# Designing a minibinder for Spherulin-1A

The target is the cupin type-1 domain of Spherulin-1A from Physarum polycephalum.

Target sequence: FDFKNSKLGVTQGTGGKTVATSRTNFPAVIGHNVAMTVGFIEACGINLPHTHPRATEINFIASGKFEAGFFLENQAKFIGHTLEAGMATVFPQGAIHFEINMNCEPAMFVAAFNNEDPGVQTTASSFFGLPADVVGVSLNISSIQTV

Starting binder sequence: GEDAWAFAFREGDDYLLILILRRENDDGEIRYIVLAISFPEEYSPEEIQFQRPSDDEDDPIRLEVFFNIPLEEALRRAREVVERFVRRARRRRR

The two are predicted to dock like this:
Amino acid sequence: FDFKNSKLGVTQGTGGKTVATSRTNFPAVIGHNVAMTVGFIEACGINLPHTHPRATEINFIASGKFEAGFFLENQAKFIGHTLEAGMATVFPQGAIHFEINMNCEPAMFVAAFNNEDPGVQTTASSFFGLPADVVGVSLNISSIQTV
Amino acid sequence: GEDAWAFAFREGDDYLLILILRRENDDGEIRYIVLAISFPEEYSPEEIQFQRPSDDEDDPIRLEVFFNIPLEEALRRAREVVERFVRRARRRRR
């Protein structure tokens, strides 16, 4: 699989992209409970908070410098790391996590998963998928509310 | 220790998520990171996932980040972001 030139598994925005492999686009992983995603994050770019519902992630910084962190569940402490090239961290399965490129230059990470189908759930989109009256009570803009 | 808070706002069909991270720096000082992302509801998860701070106020997806600031400034910046978000969302509906 050629992560640099693939048109498959690409998620892209102004902050960069990830190229994801899984059982759906990389048959070699079927039955082996692994998957890999490579993140190409632009200067000052952010991979916004998200989860992997079916996998734990080990994240290795191939180049650059990232602020990364996660929190597990309700009442969970935020666990944050400043990571440079050659360093790694672990995001437990289901933990909300993110990566911020701290530098004014492109940066790269490699994420490995313990499931051939990790899944992705973008935290912001999932939150706003709740019924409007649930969201409205918590988020009425005419009154500031603390979550 | 380190803590995080999340605040979510809706104005019409526009959404705002603010994340405030409490960090202890090397000197033992408590500092905050404020991350704020706003977007119209028609945008898919894939479209909002990877952002960089925008210089253009007309961008439909906007990211603002404030690094290593004290609590009082974090709260002020967050309030200002909400105020700009509301004004921008109301203009888009006119």

All structures and binding effects here are computed predictions, not measurements.

## Round 1: A8L + F50A + Q51E

Problem: What is the likely effect of the binder substitutions A8L + F50A + Q51E?

Solution: Likely a loss in binding, so the starting sequence remains the working design. Originally, binder F50 and Q51 form backbone hydrogen bonds with target T14, G15 and I46, while binder A8 meets target F127, F128 and L139. The variant cannot be placed reliably, so disruption of that hydrogen-bonded loop is only a possible explanation.

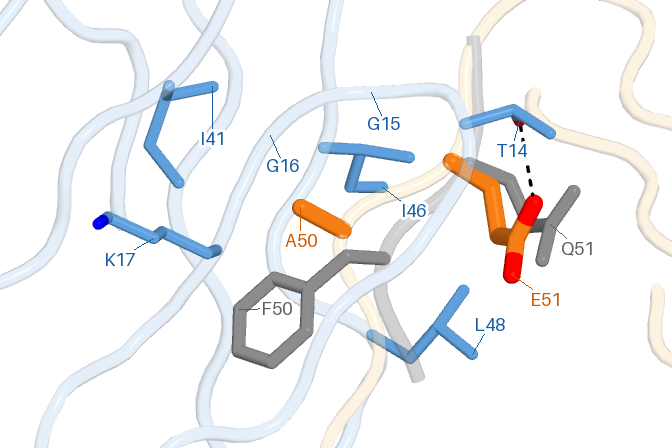
F50A and Q51E near target T14, G15 and I46, with old side chains gray, new ones orange and target residues blue. Here and below, any dashes link polar atoms that lie close in one sampled model; some don't hold up in repeat predictions, and the text doesn't count them.

## Round 2: L21A + E46D + Q49E

Problem: Does L21A + E46D + Q49E cost anything in binding?

Solution: Yes, predicted binding falls, and the working design stays. Binder L21 rests against target F78 and F98, binder E46 meets target T11, and binder Q49 hydrogen-bonds to target N47, L48 and T122. The new contacts are uncertain, but alanine offers less hydrophobic surface, and glutamate lacks glutamine's side-chain hydrogen-bond donor.

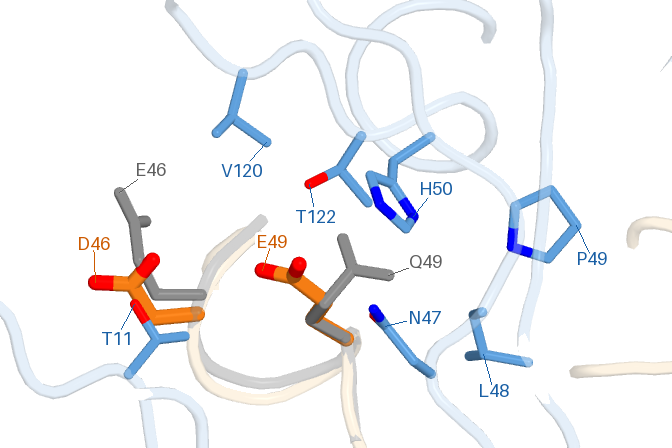
Q49E and E46D near target T11, N47, L48 and T122.

## Round 3: F7L + Q49T + Q51V

Problem: What happens to binding in the F7L + Q49T + Q51V variant?

Solution: It likely goes down, and the variant is dropped. Binder F7 has no steady target contact, whereas the two glutamines hydrogen-bond to target T14, I46, N47, L48 and T122. No dependable complex emerges, but the shorter, branched replacements may be unable to sustain that network.

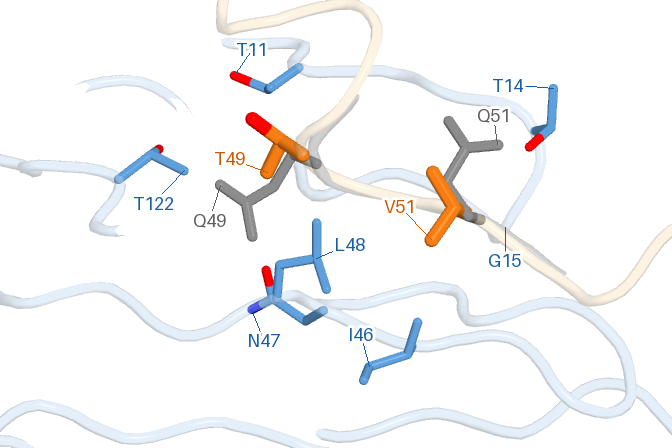
Q49T and Q51V near target T14, I46, N47 and T122.

## Round 4: A4V + L35I

Problem: Does A4V + L35I give better affinity than the working design has?

Solution: Yes, predicted affinity is better, and both substitutions are kept. Binder A4 touches target F71 and F78, while valine touches only F71. In the binder's third strand, isoleucine at 35 keeps target I46 and trades L48 for F98. Branching near the backbone may fit this hydrophobic surface better, though neither substitution is tested alone.

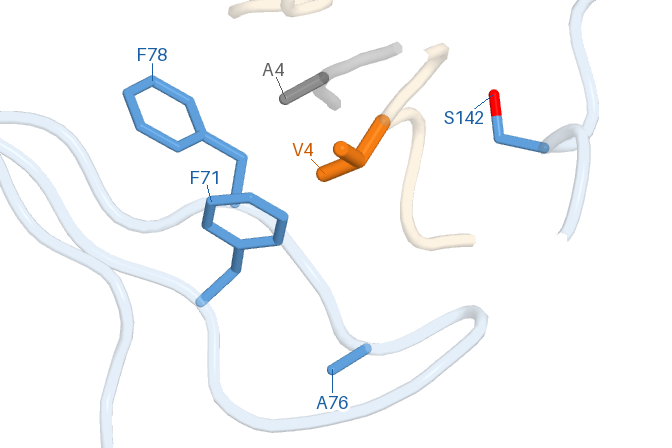
A4V near target F71, A76 and F78.

## Round 5: L17H + Q49I

Problem: Is the L17H + Q49I variant going to bind worse?

Solution: Yes, it is predicted to bind worse and is set aside. Binder L17 lies against target A124, F127 and F128, a nonpolar patch that may suit histidine poorly. Isoleucine at binder position 49 cannot form glutamine's side-chain hydrogen bonds. With the variant's placement uncertain, either could be responsible.

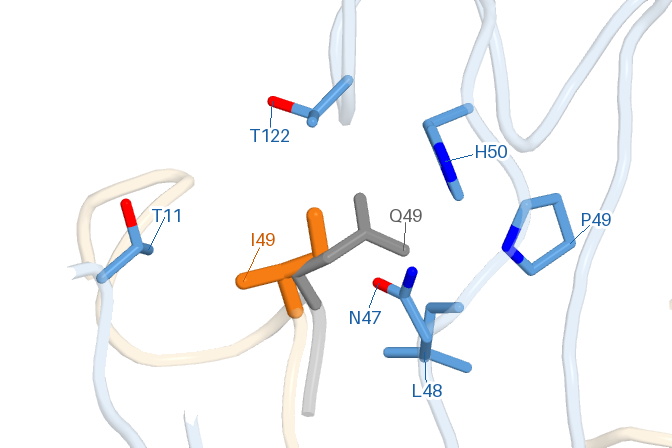
Q49I near target N47, L48 and T122.

## Round 6: Q51W + R52H

Problem: What is the likely effect of Q51W + R52H?

Solution: Likely a large loss in binding, so the working design stands. Binder Q51 and R52 both hydrogen-bond to target T14, and Q51 pairs with the backbone of target I46. Two bulky rings might distort this loop, although there is no trustworthy model of their contacts.

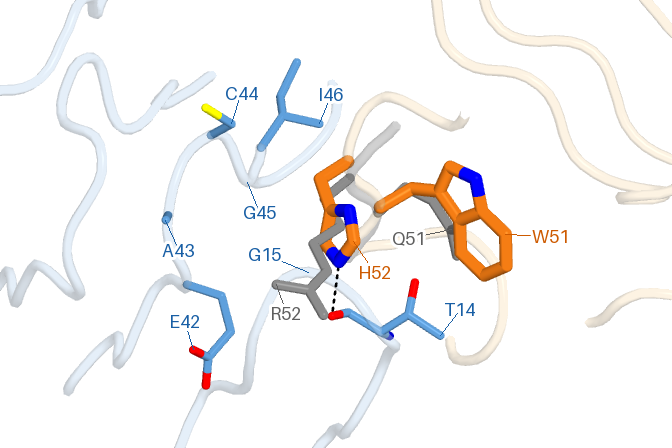
R52H and Q51W near target T14, G15 and I46.

## Round 7: Y15W + L19T

Problem: Does Y15W + L19T cost anything in binding?

Solution: Yes, binding is expected to weaken, and neither is kept. In the binder's second strand, tryptophan at 15 meets target F128 just as tyrosine does, but threonine at 19 loses leucine's contact with target P49. Binder I35 also loses target F98, suggesting that hydrophobic packing loosens.

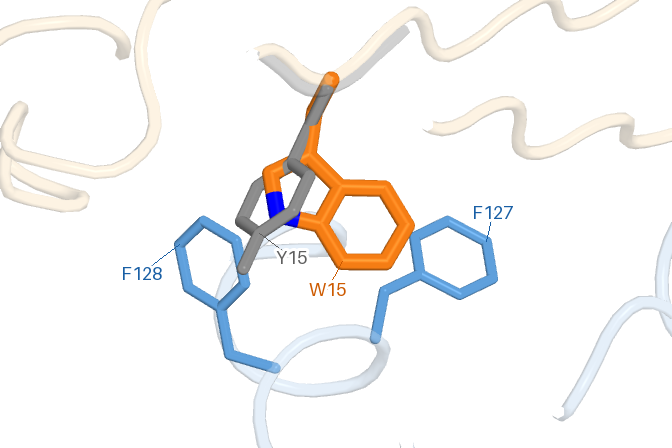
Y15W near target F127 and F128.

## Round 8: F9L + L16A + L19F

Problem: What happens to binding in the F9L + L16A + L19F variant?

Solution: It likely stays put, and the working design is unchanged. Binder positions 9 and 16 only graze target F128, before and after. Phenylalanine at 19 keeps target P49 and adds F71, T123 and F127. Broader contact therefore need not mean better predicted binding.

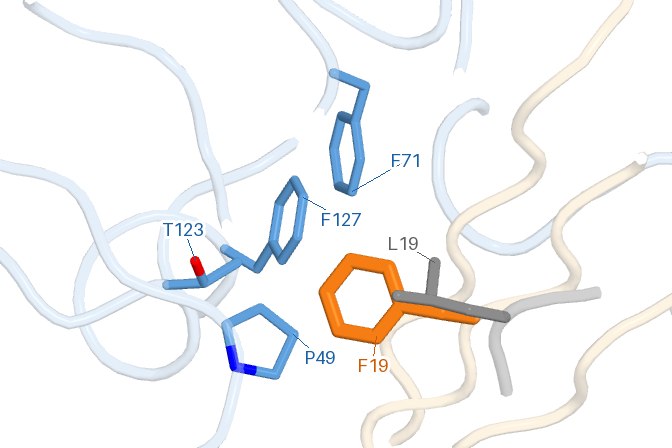
L19F near target P49, F71, T123 and F127.

## Round 9: F50N + P53A + F67R

Problem: Does F50N + P53A + F67R give better affinity than the working design has?

Solution: Yes, computed affinity improves, and all three carry forward. Arginine at binder position 67, in the fourth strand, turns phenylalanine's packing against target E67 into a salt bridge and lies along target I100 and M102. Binder N50 gives up much of the old ring's packing but keeps the backbone bonds and adds a hydrogen bond to the backbone of target T11. P53A removes a faint contact with target C44. Better polar pairing plausibly explains the gain, though the credit cannot be divided.

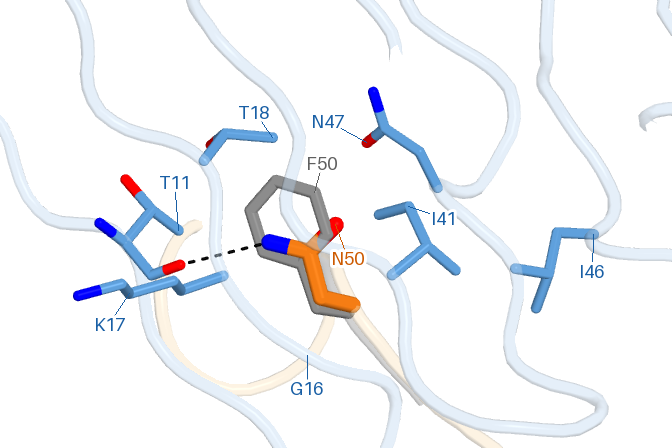
F50N near target T11, G16 and K17.

## Round 10: A8P + R52Q

Problem: Is the A8P + R52Q variant going to bind worse?

Solution: No, it is predicted to bind about equally, and the working design stays. Proline at binder position 8 keeps target F128 and adds F127. Binder Q52 retains its backbone bond to target T14, while another hydrogen bond shifts from the target backbone at T14 to A43. Arginine itself appears dispensable here.

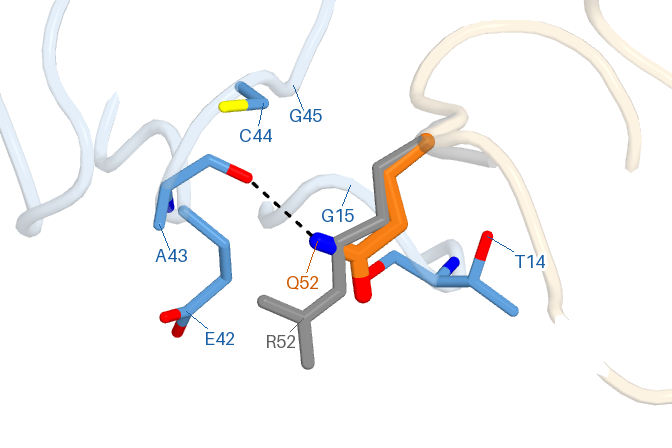
R52Q near target T14, G15 and A43.

## Round 11: L16I + I33K

Problem: What is the likely effect of L16I + I33K?

Solution: Likely a large loss in binding, and the pair is discarded. Binder L16 only brushes target F128, while binder I33 sits against target E67 and F78. Lysine might seem a partner for that glutamate, but it could bury a charge or compete with binder R67. The complex is too uncertain to tell.

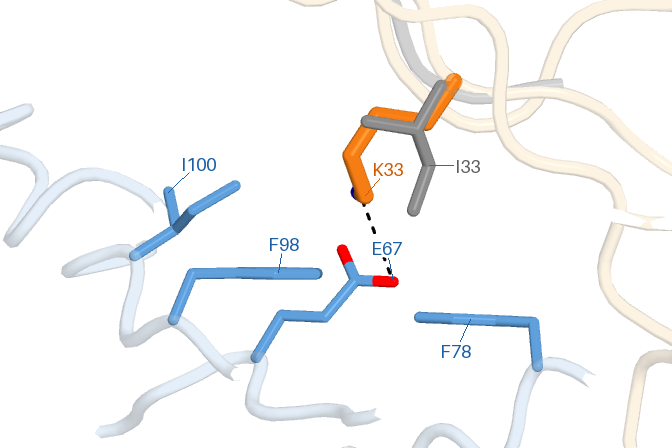
I33K near target E67, F78 and F98.

## Round 12: L21K + I37L

Problem: Does L21K + I37L cost anything in binding?

Solution: Yes, predicted binding drops sharply, so neither is kept. Binder L21 nestles among target F71, F78 and F98, and binder I37 meets target L48. The new arrangement is unresolved, but the cost of burying lysine's charge seems a likelier cause than the conservative swap at 37.

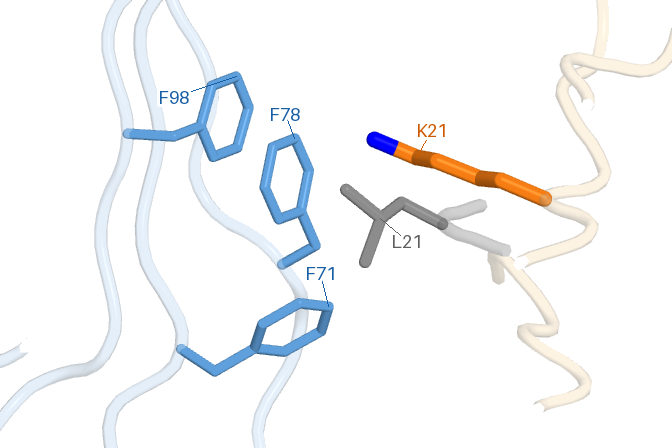
L21K near target F71, F78 and F98.

## Round 13: P45I + E83S

Problem: What happens to binding in the P45I + E83S variant?

Solution: It likely goes down, and the working design remains. Binder position 45, in the first helix, touches target S125 either way, and position 83, in the second, has no steady contact. Binder Q49 loses target H50 while binder F9 gains target L139. These contacts do not clearly explain the decline.

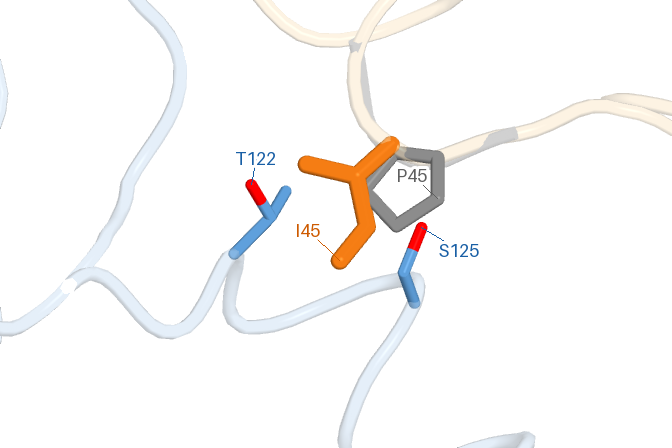
P45I near target T122 and S125.

## Round 14: R22W + E83V

Problem: Does R22W + E83V give better affinity than the working design has?

Solution: No, predicted affinity is far poorer, and both are dropped. Before and after, binder position 22 only skims target F78, and 83 has no steady contact. Neighboring binder R23, however, loses its packing with target H81 and its hydrogen bond to target T82, which suggests an indirect effect.

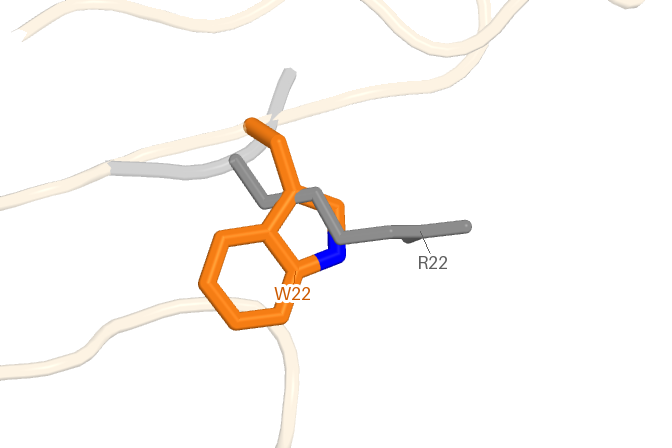
R22W, with no target residue close enough to be drawn.

## Round 15: I35Y + R67K

Problem: Is the I35Y + R67K variant going to bind worse?

Solution: Yes, it is expected to bind far worse and is rejected. Binder I35 fits against target I46, P49 and F98, where tyrosine may be too large. Lysine keeps binder R67's charge but may pair less well with target E67. Neither idea can be checked without a reliable bound structure.

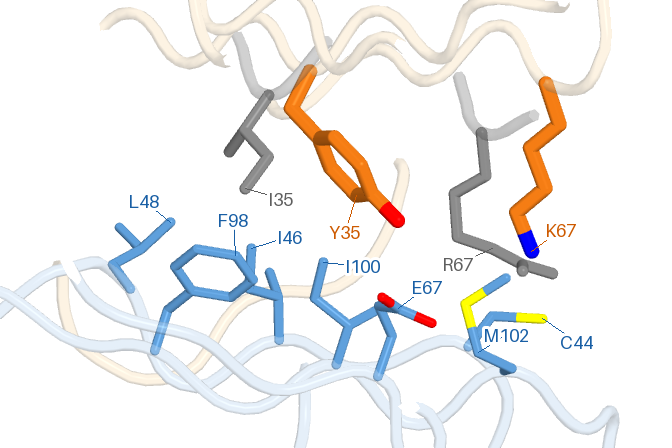
I35Y and R67K near target I46, E67, F98 and I100.

## Round 16: E2P + D59Q

Problem: What is the likely effect of E2P + D59Q?

Solution: Likely a gain in binding, and both join the working design. Before and after, binder position 2 has no steady contact and 59 only grazes target T14, so contacts do not explain the gain. Removing negative charges from these loops, or stiffening one, might help.

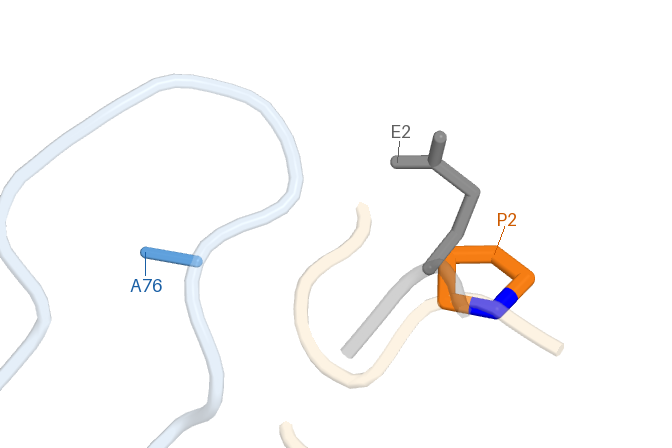
E2P near target A76.

## Round 17: S44T + A53P + L63V

Problem: Does S44T + A53P + L63V cost anything in binding?

Solution: No, predicted binding improves, and all three are kept. Valine at binder position 63, in the fourth strand, meets target L48 where leucine meets I46. The restored binder P53 lightly touches target C44, and binder position 44 still just brushes target S125. A subtly better fit is plausible, but no substitution is isolated.

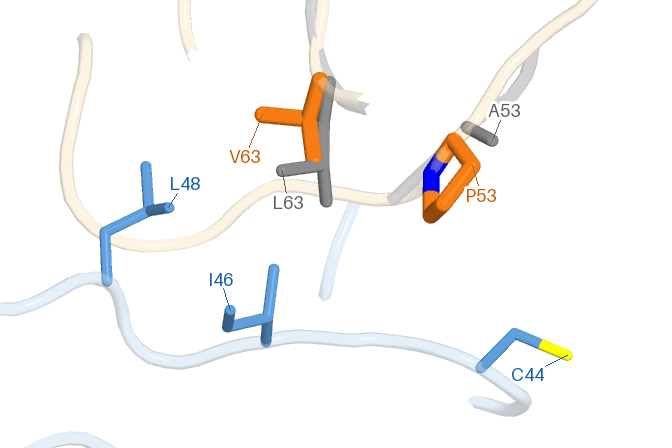
L63V and A53P near target C44, I46 and L48.

## What this target wants from a binder

The best design comes from round 17 and carries E2P + A4V + L35I + S44T + F50N + D59Q + L63V + F67R. It is predicted to bind far better than the start, with a confidently modelled interface.

Final binder sequence: GPDVWAFAFREGDDYLLILILRRENDDGEIRYIVIAISFPEEYTPEEIQNQRPSDDEDQPIRVEVFRNIPLEEALRRAREVVERFVRRARRRRR

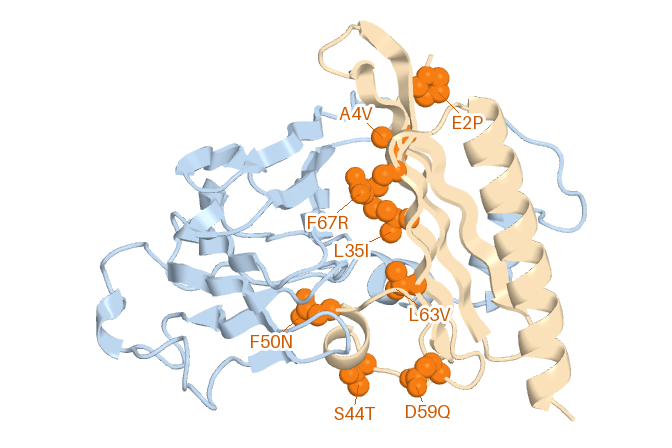
The final complex, with the target pale blue, the binder pale orange and side chains that differ from the start as orange spheres.

The predictions favor a binder segment at 49–52 that hydrogen-bonds to target T11, T14, G15, I46–L48 and T122. Glutamine is preferred at 49 and 51: every variant replacing either fares worse, though always alongside other substitutions. Asparagine suits 50, and 52 accepts arginine or glutamine.

They also favor a hydrophobic face on the binder's strands. Binder V4, L21, I33, I35, I37 and V63 cover target I46, L48, F71, F78 and F98, while binder A8, Y15, L17 and F39 cover target A124, F127 and F128. Binder position 19 accepts leucine or phenylalanine, and binder R23 and R67 form salt bridges with target E67.

Judging from grouped substitutions, the predictions argue against lysine at binder positions 21 or 33, polar residues at 17 or 19, and tyrosine at 35. They also suggest caution in replacing binder R22, P45 or E83, despite their limited or absent contact with the target.